The target was a DUF5825 family protein from Actinomycetes, or possibly one domain of it: MIEVERPVRLDAADGQATSRFVAWLRDRLSEGLAVAWRASLDPRLDASPLYHLPPPLPEGPGEQDPALVRWRASYRPGVCFYRVGPGFIQVKDLRGPGGPSRYTLTQDPYLSLFTRCLTPTLLTDLTEDARRIADALLAERLLIAVGAPGDRWVTTLPSRMRRWPVPSYLI

The starting design was a 69-residue minibinder: SKHKVLNGSKDPKEIRQALQQIVDFFEYLLALAGGKVDTPYFTKDDAESYKFFKKLLKKYKKKEKEQNQ

Predicted structure:
Amino acid sequence: MIEVERPVRLDAADGQATSRFVAWLRDRLSEGLAVAWRASLDPRLDASPLYHLPPPLPEGPGEQDPALVRWRASYRPGVCFYRVGPGFIQVKDLRGPGGPSRYTLTQDPYLSLFTRCLTPTLLTDLTEDARRIADALLAERLLIAVGAPGDRWVTTLPSRMRRWPVPSYLI
Amino acid sequence: SKHKVLNGSKDPKEIRQALQQIVDFFEYLLALAGGKVDTPYFTKDDAESYKFFKKLLKKYKKKEKEQNQ
């Protein structure tokens, strides 16, 4: 169990700090680590793309931000993840209504941009062509974008599943 | 349920090659599972993905041949 000592503000205007925490939380989930943290959620921020990540602890009885209640209700293992195959990435996404969505990224620039944005990335550091790819990934909710104009940061949302199942009968 | 393939190439040969690599990988996983689906080694979801990629591979093999005329 990892415990975050101070409340974390998820702030629509602070893209760097918010995206860094989201990426950190994704990576803890990718390693199978439980995280105990408390949140202050900016009401301007749409948290629904984050519902596959470990939710924050409740803020006491009887008073609950509806977005945080929905996050806790939606969260379970394996809701949104990616696997790496030879020359491709496969994403499985159960966050949205209407059943499962699957994405397969088979070539650059999709592969490289998805992977690059596992590290929070300032949008103005991307070329115009890379921003178009980022917009496509944002539209599919495979990235999140946070920040004020001119200081917008993106990070990749699915957690990593490290294994394709491999039977042991070959031993 | 929807399945989107995101690639940066419009060249049918490059797309076919990428799809072939994916199909070969799923065939390898299925062989490791003894040809059995709906198991921890090759799930129903894996089988659905495999069928989807086989159809798409067939489509791009055709497109590649037509482009070579």

The site centred on an exposed edge of the target's β-sheet, from Arg102 to Thr106, with which the binder's N-terminal strand paired through backbone hydrogen bonds. The binder's first helix laid Ile22, Phe25, Phe26 and Leu29 across a nonpolar patch formed by target Pro86, Phe88 and Trp164. Its second helix presented Asp45, Asp46 and Glu48 to a basic cluster on the target, comprising Arg83, Lys92 and Arg102.

All structures and outcomes described here were computed, not measured. Each mutant was built on the best design then available, called the baseline, and compared with it.

## Mutant 1: Q21I and L29Q

Predicted binding after Q21I and L29Q, both in the first helix, was worse than that of the baseline. Binder Gln21 had hydrogen bonded to the backbone of target Pro86, whereas isoleucine could only rest against that residue. Binder Leu29 had lain against target Trp164, which the polar glutamine hardly reached. Either loss could have been responsible, and neither change was kept.

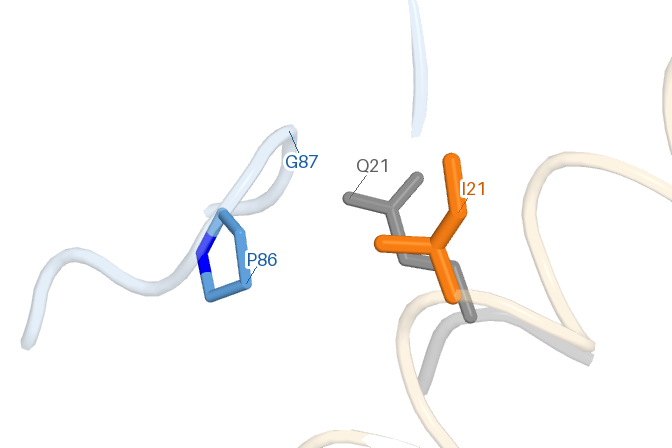
Q21I beside target Pro86 and Gly87, with the old side chain in gray, the new one in orange and target residues in blue. The close-ups each come from a single predicted structure, whose polar contacts are dashed; the discussion ignores those that don't recur across predictions.

## Mutant 2: L6R and A18R

The binder was altered by L6R and A18R, and its modelled grip stayed about the same. In the strand, Arg6 preserved the leucine's backbone pairing and its contact with target Leu105 and Tyr110, probably through the aliphatic stem, and added a salt bridge to target Glu140. In the first helix, Arg18 only grazed target Thr106 and Gln107, as alanine had. Binder Gln21 lost its hydrogen bond, while Asp46 gained one to target Trp164. The baseline was retained.

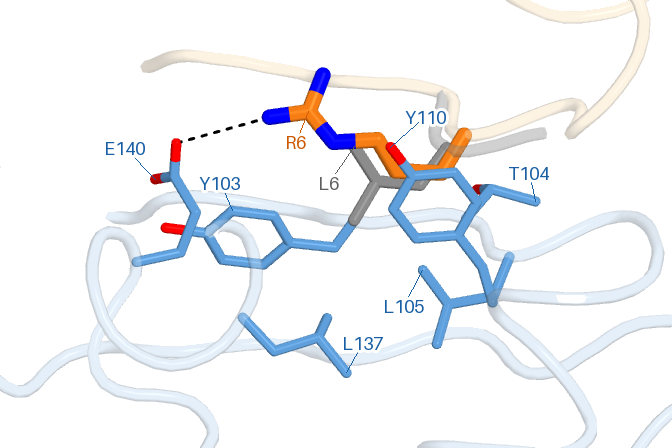
L6R among target Tyr103, Leu105, Tyr110, Leu137 and Glu140.

## Mutant 3: H3Y

H3Y was predicted to make little difference and was not adopted. Tyrosine lay against target Arg102 as histidine had, but lacked its hydrogen bond to target Thr104. That bond therefore appeared dispensable, although new ones from binder Ser1 and Asn7 may have compensated.

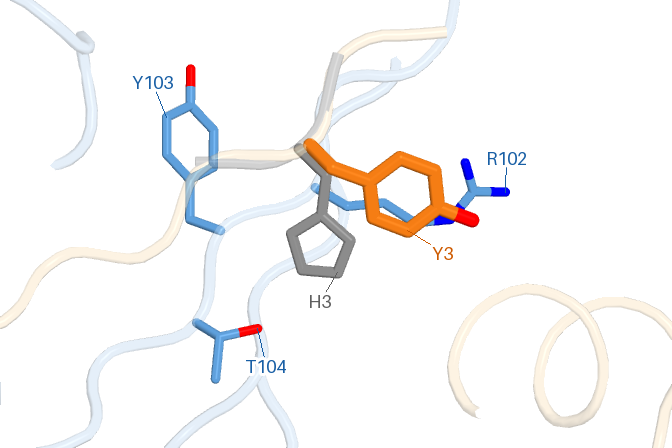
H3Y with target Arg102, Tyr103 and Thr104.

## Mutant 4: S1K

The binder carrying S1K matched the baseline in predicted binding. Serine and lysine both rested on target Pro100, and the added charge found no partner at this end of the chain. Serine was retained.

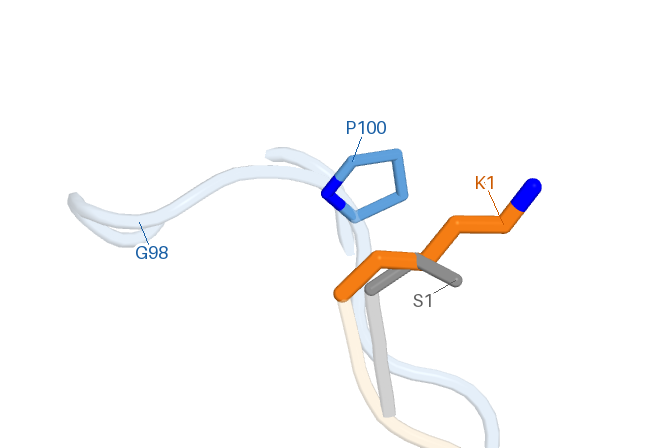
S1K near target Gly98 and Pro100.

## Mutant 5: F25V

Computed binding after F25V was weaker than that of the baseline. From the first helix, phenylalanine had spanned target Pro86, Phe88 and Trp164. Valine kept the first two and touched Val166, but no longer reached the tryptophan. A small branched side chain probably covered this broad patch less well than a ring, and valine is also less suited to helices. Phenylalanine stayed.

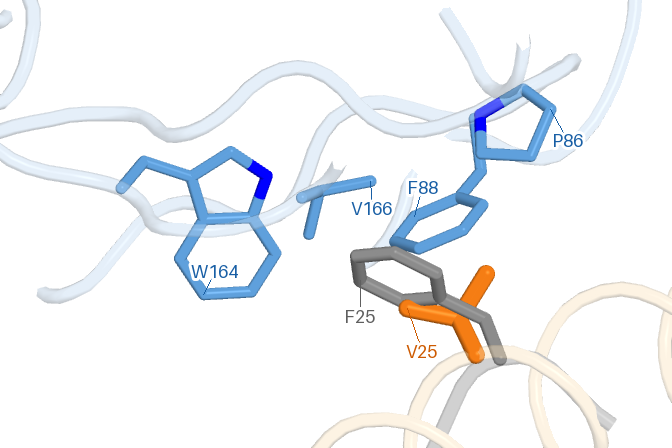
F25V against target Pro86, Phe88, Trp164 and Val166.

## Mutant 6: N7F

With N7F, the binder's predicted grip tightened greatly. At the end of the binder strand, asparagine had only brushed target Thr106, Gln107 and Tyr110, whereas phenylalanine settled onto Thr106. Binder Val5 now met target Thr104, and binder Gly8 formed a backbone hydrogen bond with Thr106, extending the pairing. Phenylalanine favors β-structure more than asparagine does, so it may have steadied the strand as well as covering the threonine's methyl group. The hydrogen bond from binder Gln21 was lost without evident cost. This mutant became the baseline.

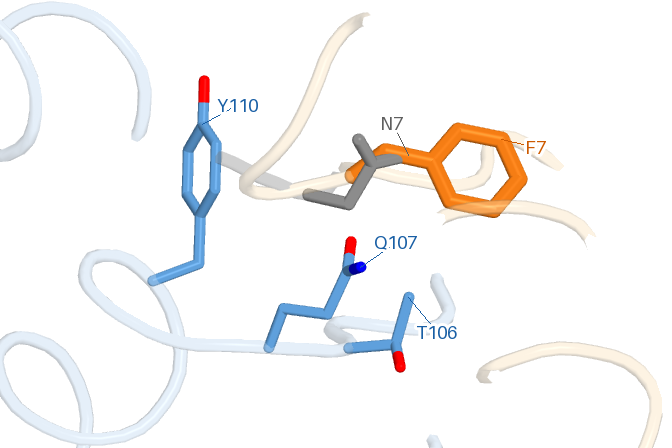
N7F beside target Thr106, Gln107 and Tyr110.

## Mutant 7: F53L

F53L was expected to be roughly neutral. In the second helix, phenylalanine had leaned on target Thr104, while leucine made only glancing contact with Thr104 and Gln90. The ring's contact thus seemed to contribute little, but the baseline kept it.

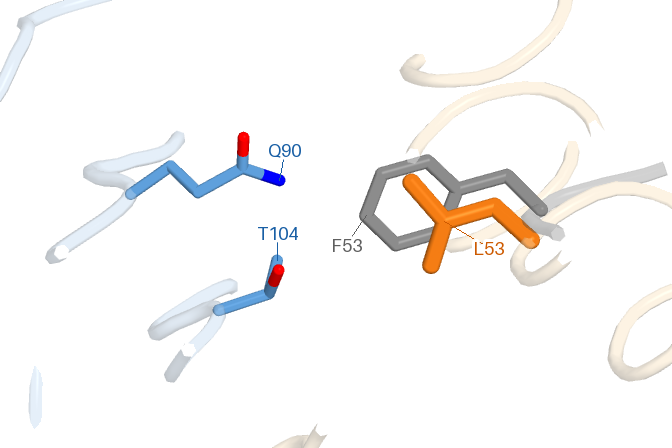
F53L near target Gln90 and Thr104.

## Mutant 8: F7N and S9Y

The binder carrying F7N and S9Y fell far short of the baseline in predicted binding. Restoring asparagine undid the packing on target Thr106, and in the adjoining loop Tyr9 lacked the backbone hydrogen bond that serine had made to target Gln107. Binder Val5 and Gly8 also lost their hold on the target. This agreed with the effect of N7F alone, though tyrosine's share could not be separated. Both changes were discarded.

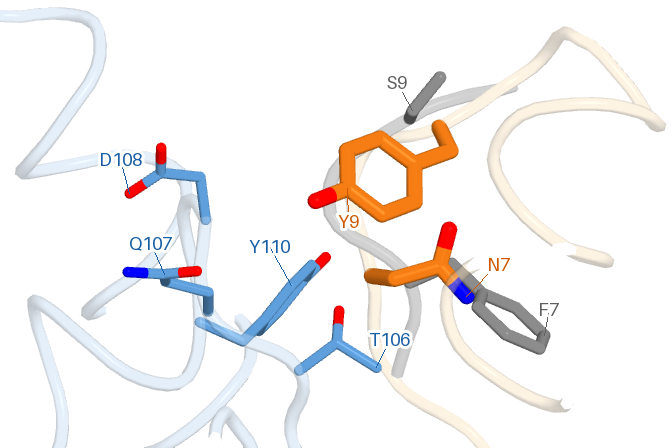
F7N and S9Y with target Thr106, Gln107, Asp108 and Tyr110.

## Mutant 9: K4L and F26Y

Modelled binding after K4L and F26Y was on par with that of the baseline, which was retained. Leu4 kept the strand's backbone bonds and the contact with target Tyr103, replacing a salt bridge to target Glu140 with simple packing. In the first helix, Tyr26 exchanged contact with target Phe88 for a hydrogen bond to Gln90, while binder Ser49 lost its own bond to that glutamine. These trades may have cancelled.

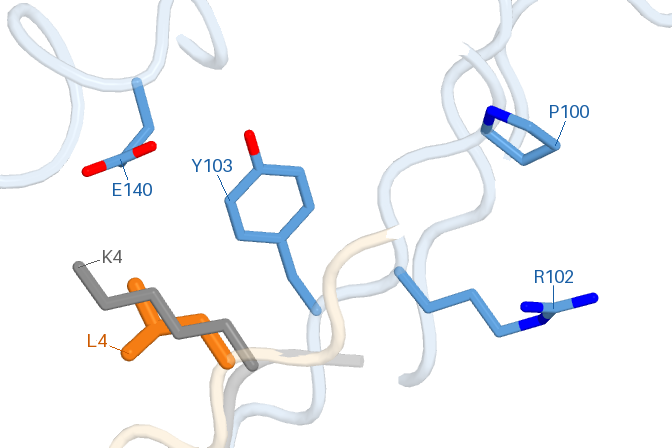
K4L among target Pro100, Arg102, Tyr103 and Glu140.

## Mutant 10: S49D and Y60W

The second helix was altered by S49D and Y60W, and the computed grip tightened. Asp49 preserved serine's hydrogen bond to target Gln90 and added salt bridges to Lys92 and Arg102, a natural match for the basic cluster. Neither tyrosine nor tryptophan at binder position 60 made lasting contact with the target. Aspartate was the more plausible cause, but it was never tested alone. Both changes entered the baseline.

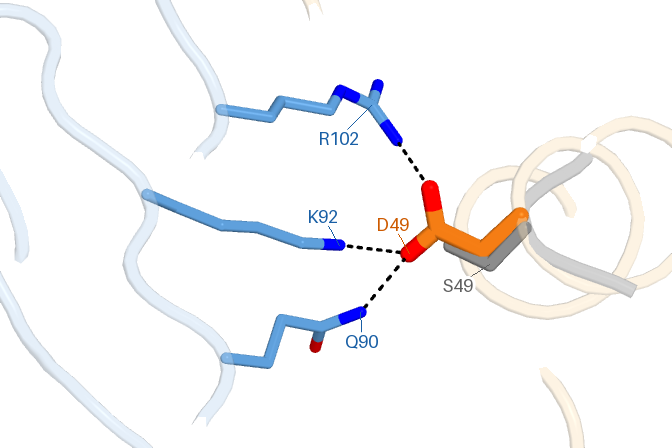
S49D facing target Gln90, Lys92 and Arg102.

## Mutant 11: A18L

A18L was predicted to be a large setback and was dropped. Binder Ala18 had by now come to sit against target Thr106 and Gln107, and leucine touched only the latter. Binder Phe7 and Gly8 both lost their contacts with Thr106, and binder Lys2 its salt bridge to target Glu140. The extra bulk may have pried loose the end of the strand. Arginine had been tolerated here, but alongside L6R and before N7F had drawn this region together.

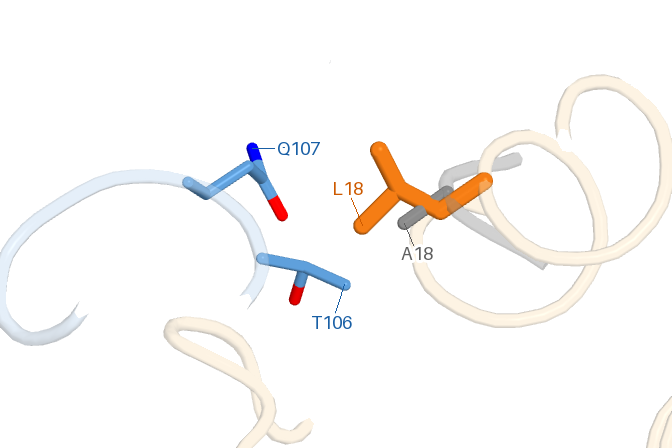
A18L beside target Thr106 and Gln107.

## Mutant 12: A33G

The binder carrying A33G outperformed the baseline in predicted binding and replaced it. Neither residue, at the far end of the first helix, made steady contact with the target. Elsewhere, binder Lys4, Phe26 and Tyr28 gained packing against target Glu140, Trp164 and Leu170, respectively, while Ser1 left Pro100. Glycine may have let the helix settle differently, but direct contacts did not explain the gain.

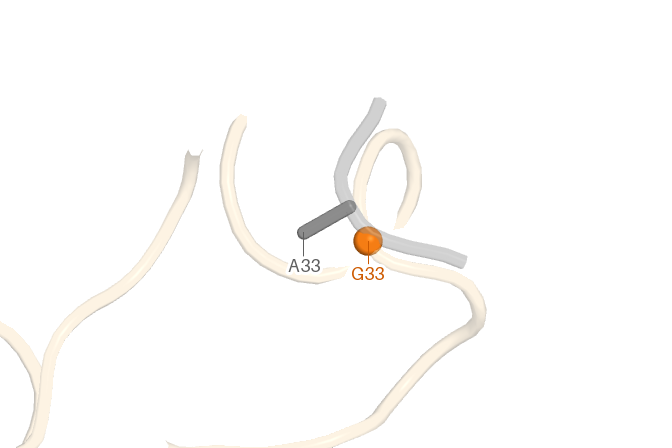
A33G, with no target residue near enough to be drawn.

## Mutant 13: A18T

Predicted binding after A18T was poorer than that of the baseline. Alanine had rested on target Gln107, and threonine added a hydrogen bond to it and contact with Thr106. However, binder Phe7 came away from Thr106, and the backbone hydrogen bonds linking binder Gly8 and Glu14 to Gln107 disappeared. Even a modest enlargement seemed to displace more useful contacts, and alanine stayed.

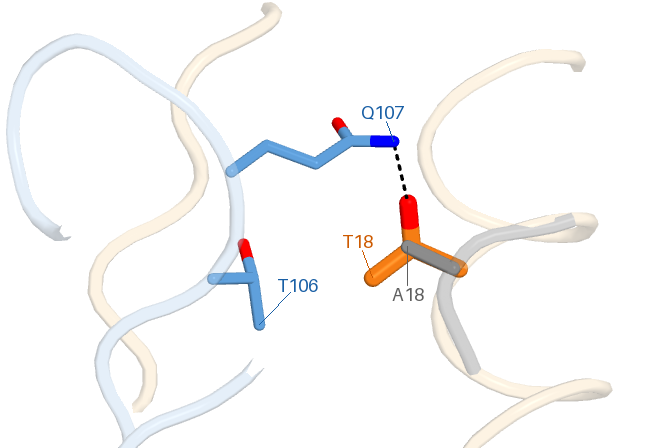
A18T with target Thr106 and Gln107.

## Mutant 14: G8M

When G8M was introduced just beyond the strand, the modelled grip loosened. Methionine reached target Pro109 and kept the backbone hydrogen bond to Gln107, but forfeited glycine's pairing with Thr106. That pairing may have depended on a conformation that glycine adopts most easily. The change was not kept.

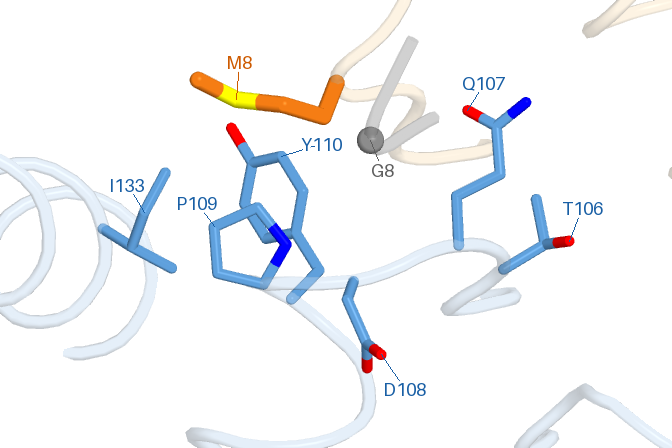
G8M near target Thr106, Gln107, Pro109 and Tyr110.

## Mutant 15: K2V

K2V was expected to be a severe setback and was discarded. Lysine had paired through its backbone with target Arg102 at the start of the strand. The mutant was modelled in a different pose, with valine against target Val166. The local contacts did not explain why a side-chain change should have moved the binder.

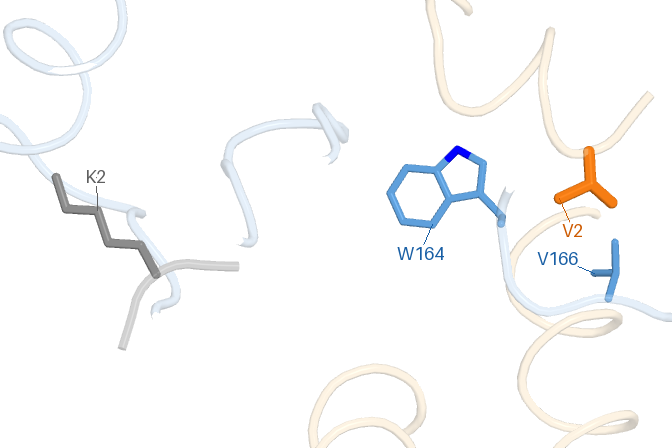
K2V near target Trp164 and Val166, with the old binder laid onto the new pose.

## Mutant 16: A18K

The binder carrying A18K underperformed the baseline in computed binding. Lysine kept alanine's contact with target Gln107, added one with Thr106 and hydrogen bonded to the backbone of Gly87. Meanwhile, binder Gly8 and Ser9 lost their backbone hydrogen bonds to the target. As with leucine and threonine, the larger residue apparently disturbed the end of the strand, and it was not adopted.

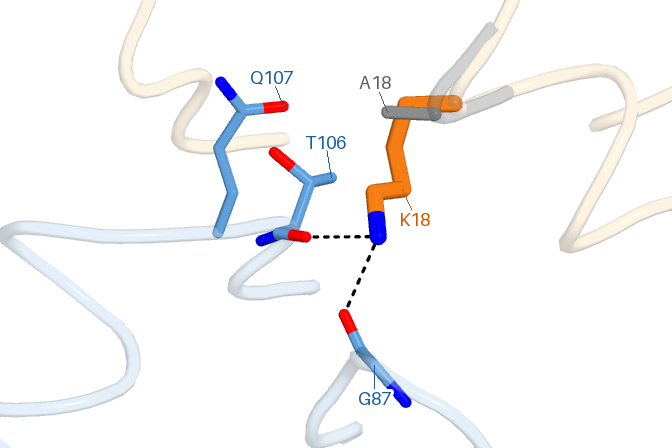
A18K among target Gly87, Thr106 and Gln107.

## Mutant 17: V5Y

Predicted binding after V5Y was weaker than that of the baseline, so valine was retained. Both residues lay on target Thr104, but with tyrosine, binder His3 lost its hydrogen bond to Thr104 and binder Leu6 its backbone pairing. The bulky ring probably distorted the middle of the strand.

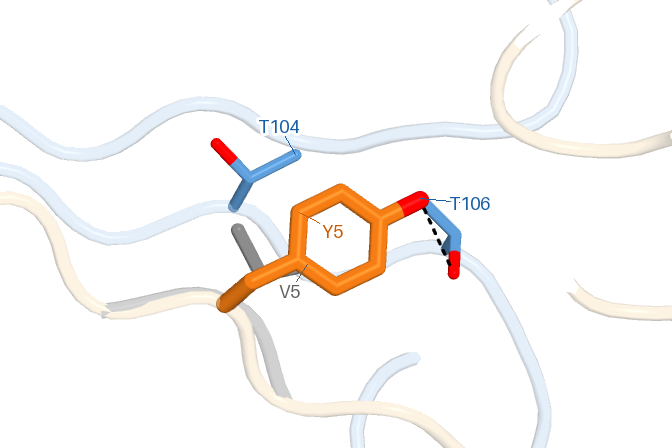
V5Y over target Thr104 and Thr106.

## The final design and the site's preferences

The best design overall was mutant 12, which carried N7F, A33G, S49D and Y60W. It was predicted to bind far better than the starting design, with a confidently modelled interface.

Its sequence was: SKHKVLFGSKDPKEIRQALQQIVDFFEYLLALGGGKVDTPYFTKDDAEDYKFFKKLLKKWKKKEKEQNQ

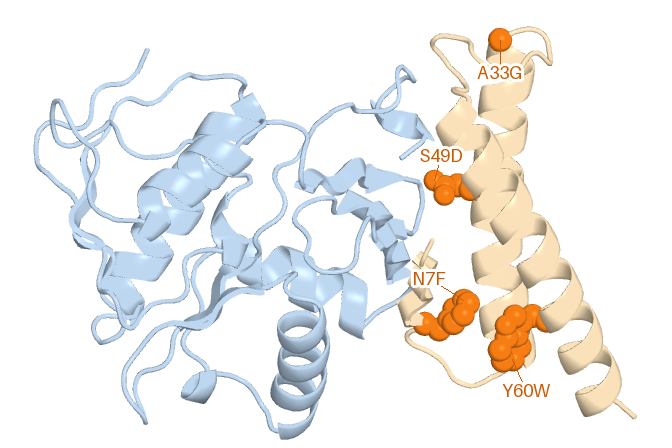
The final complex, with the target in pale blue, the binder in pale orange and the side chains at the changed positions as orange spheres.

Above all, the predictions favored continuous backbone pairing between binder residues 2 to 8 and the target edge from Arg102 to Thr106. They preferred lysine at binder position 2, compact valine at 5, phenylalanine at 7 and glycine at 8, with a small alanine at 18 once Phe7 was present. Binder positions 1, 3, 4, 6 and 53 accepted the alternatives tried.

On the nonpolar patch, the predictions favored an aromatic ring at binder position 25 and, less certainly, leucine at 29, both reaching target Trp164. Opposite the basic cluster, the best design placed acidic residues at 45, 46, 48 and 49, although only the last was varied, and then together with Y60W. Glycine at 33 helped indirectly. The changes to avoid were shrinking Phe25, replacing Lys2 with valine, and adding bulk at 5, 8 or 18, where new side-chain contacts did not make up for the backbone hydrogen bonds lost.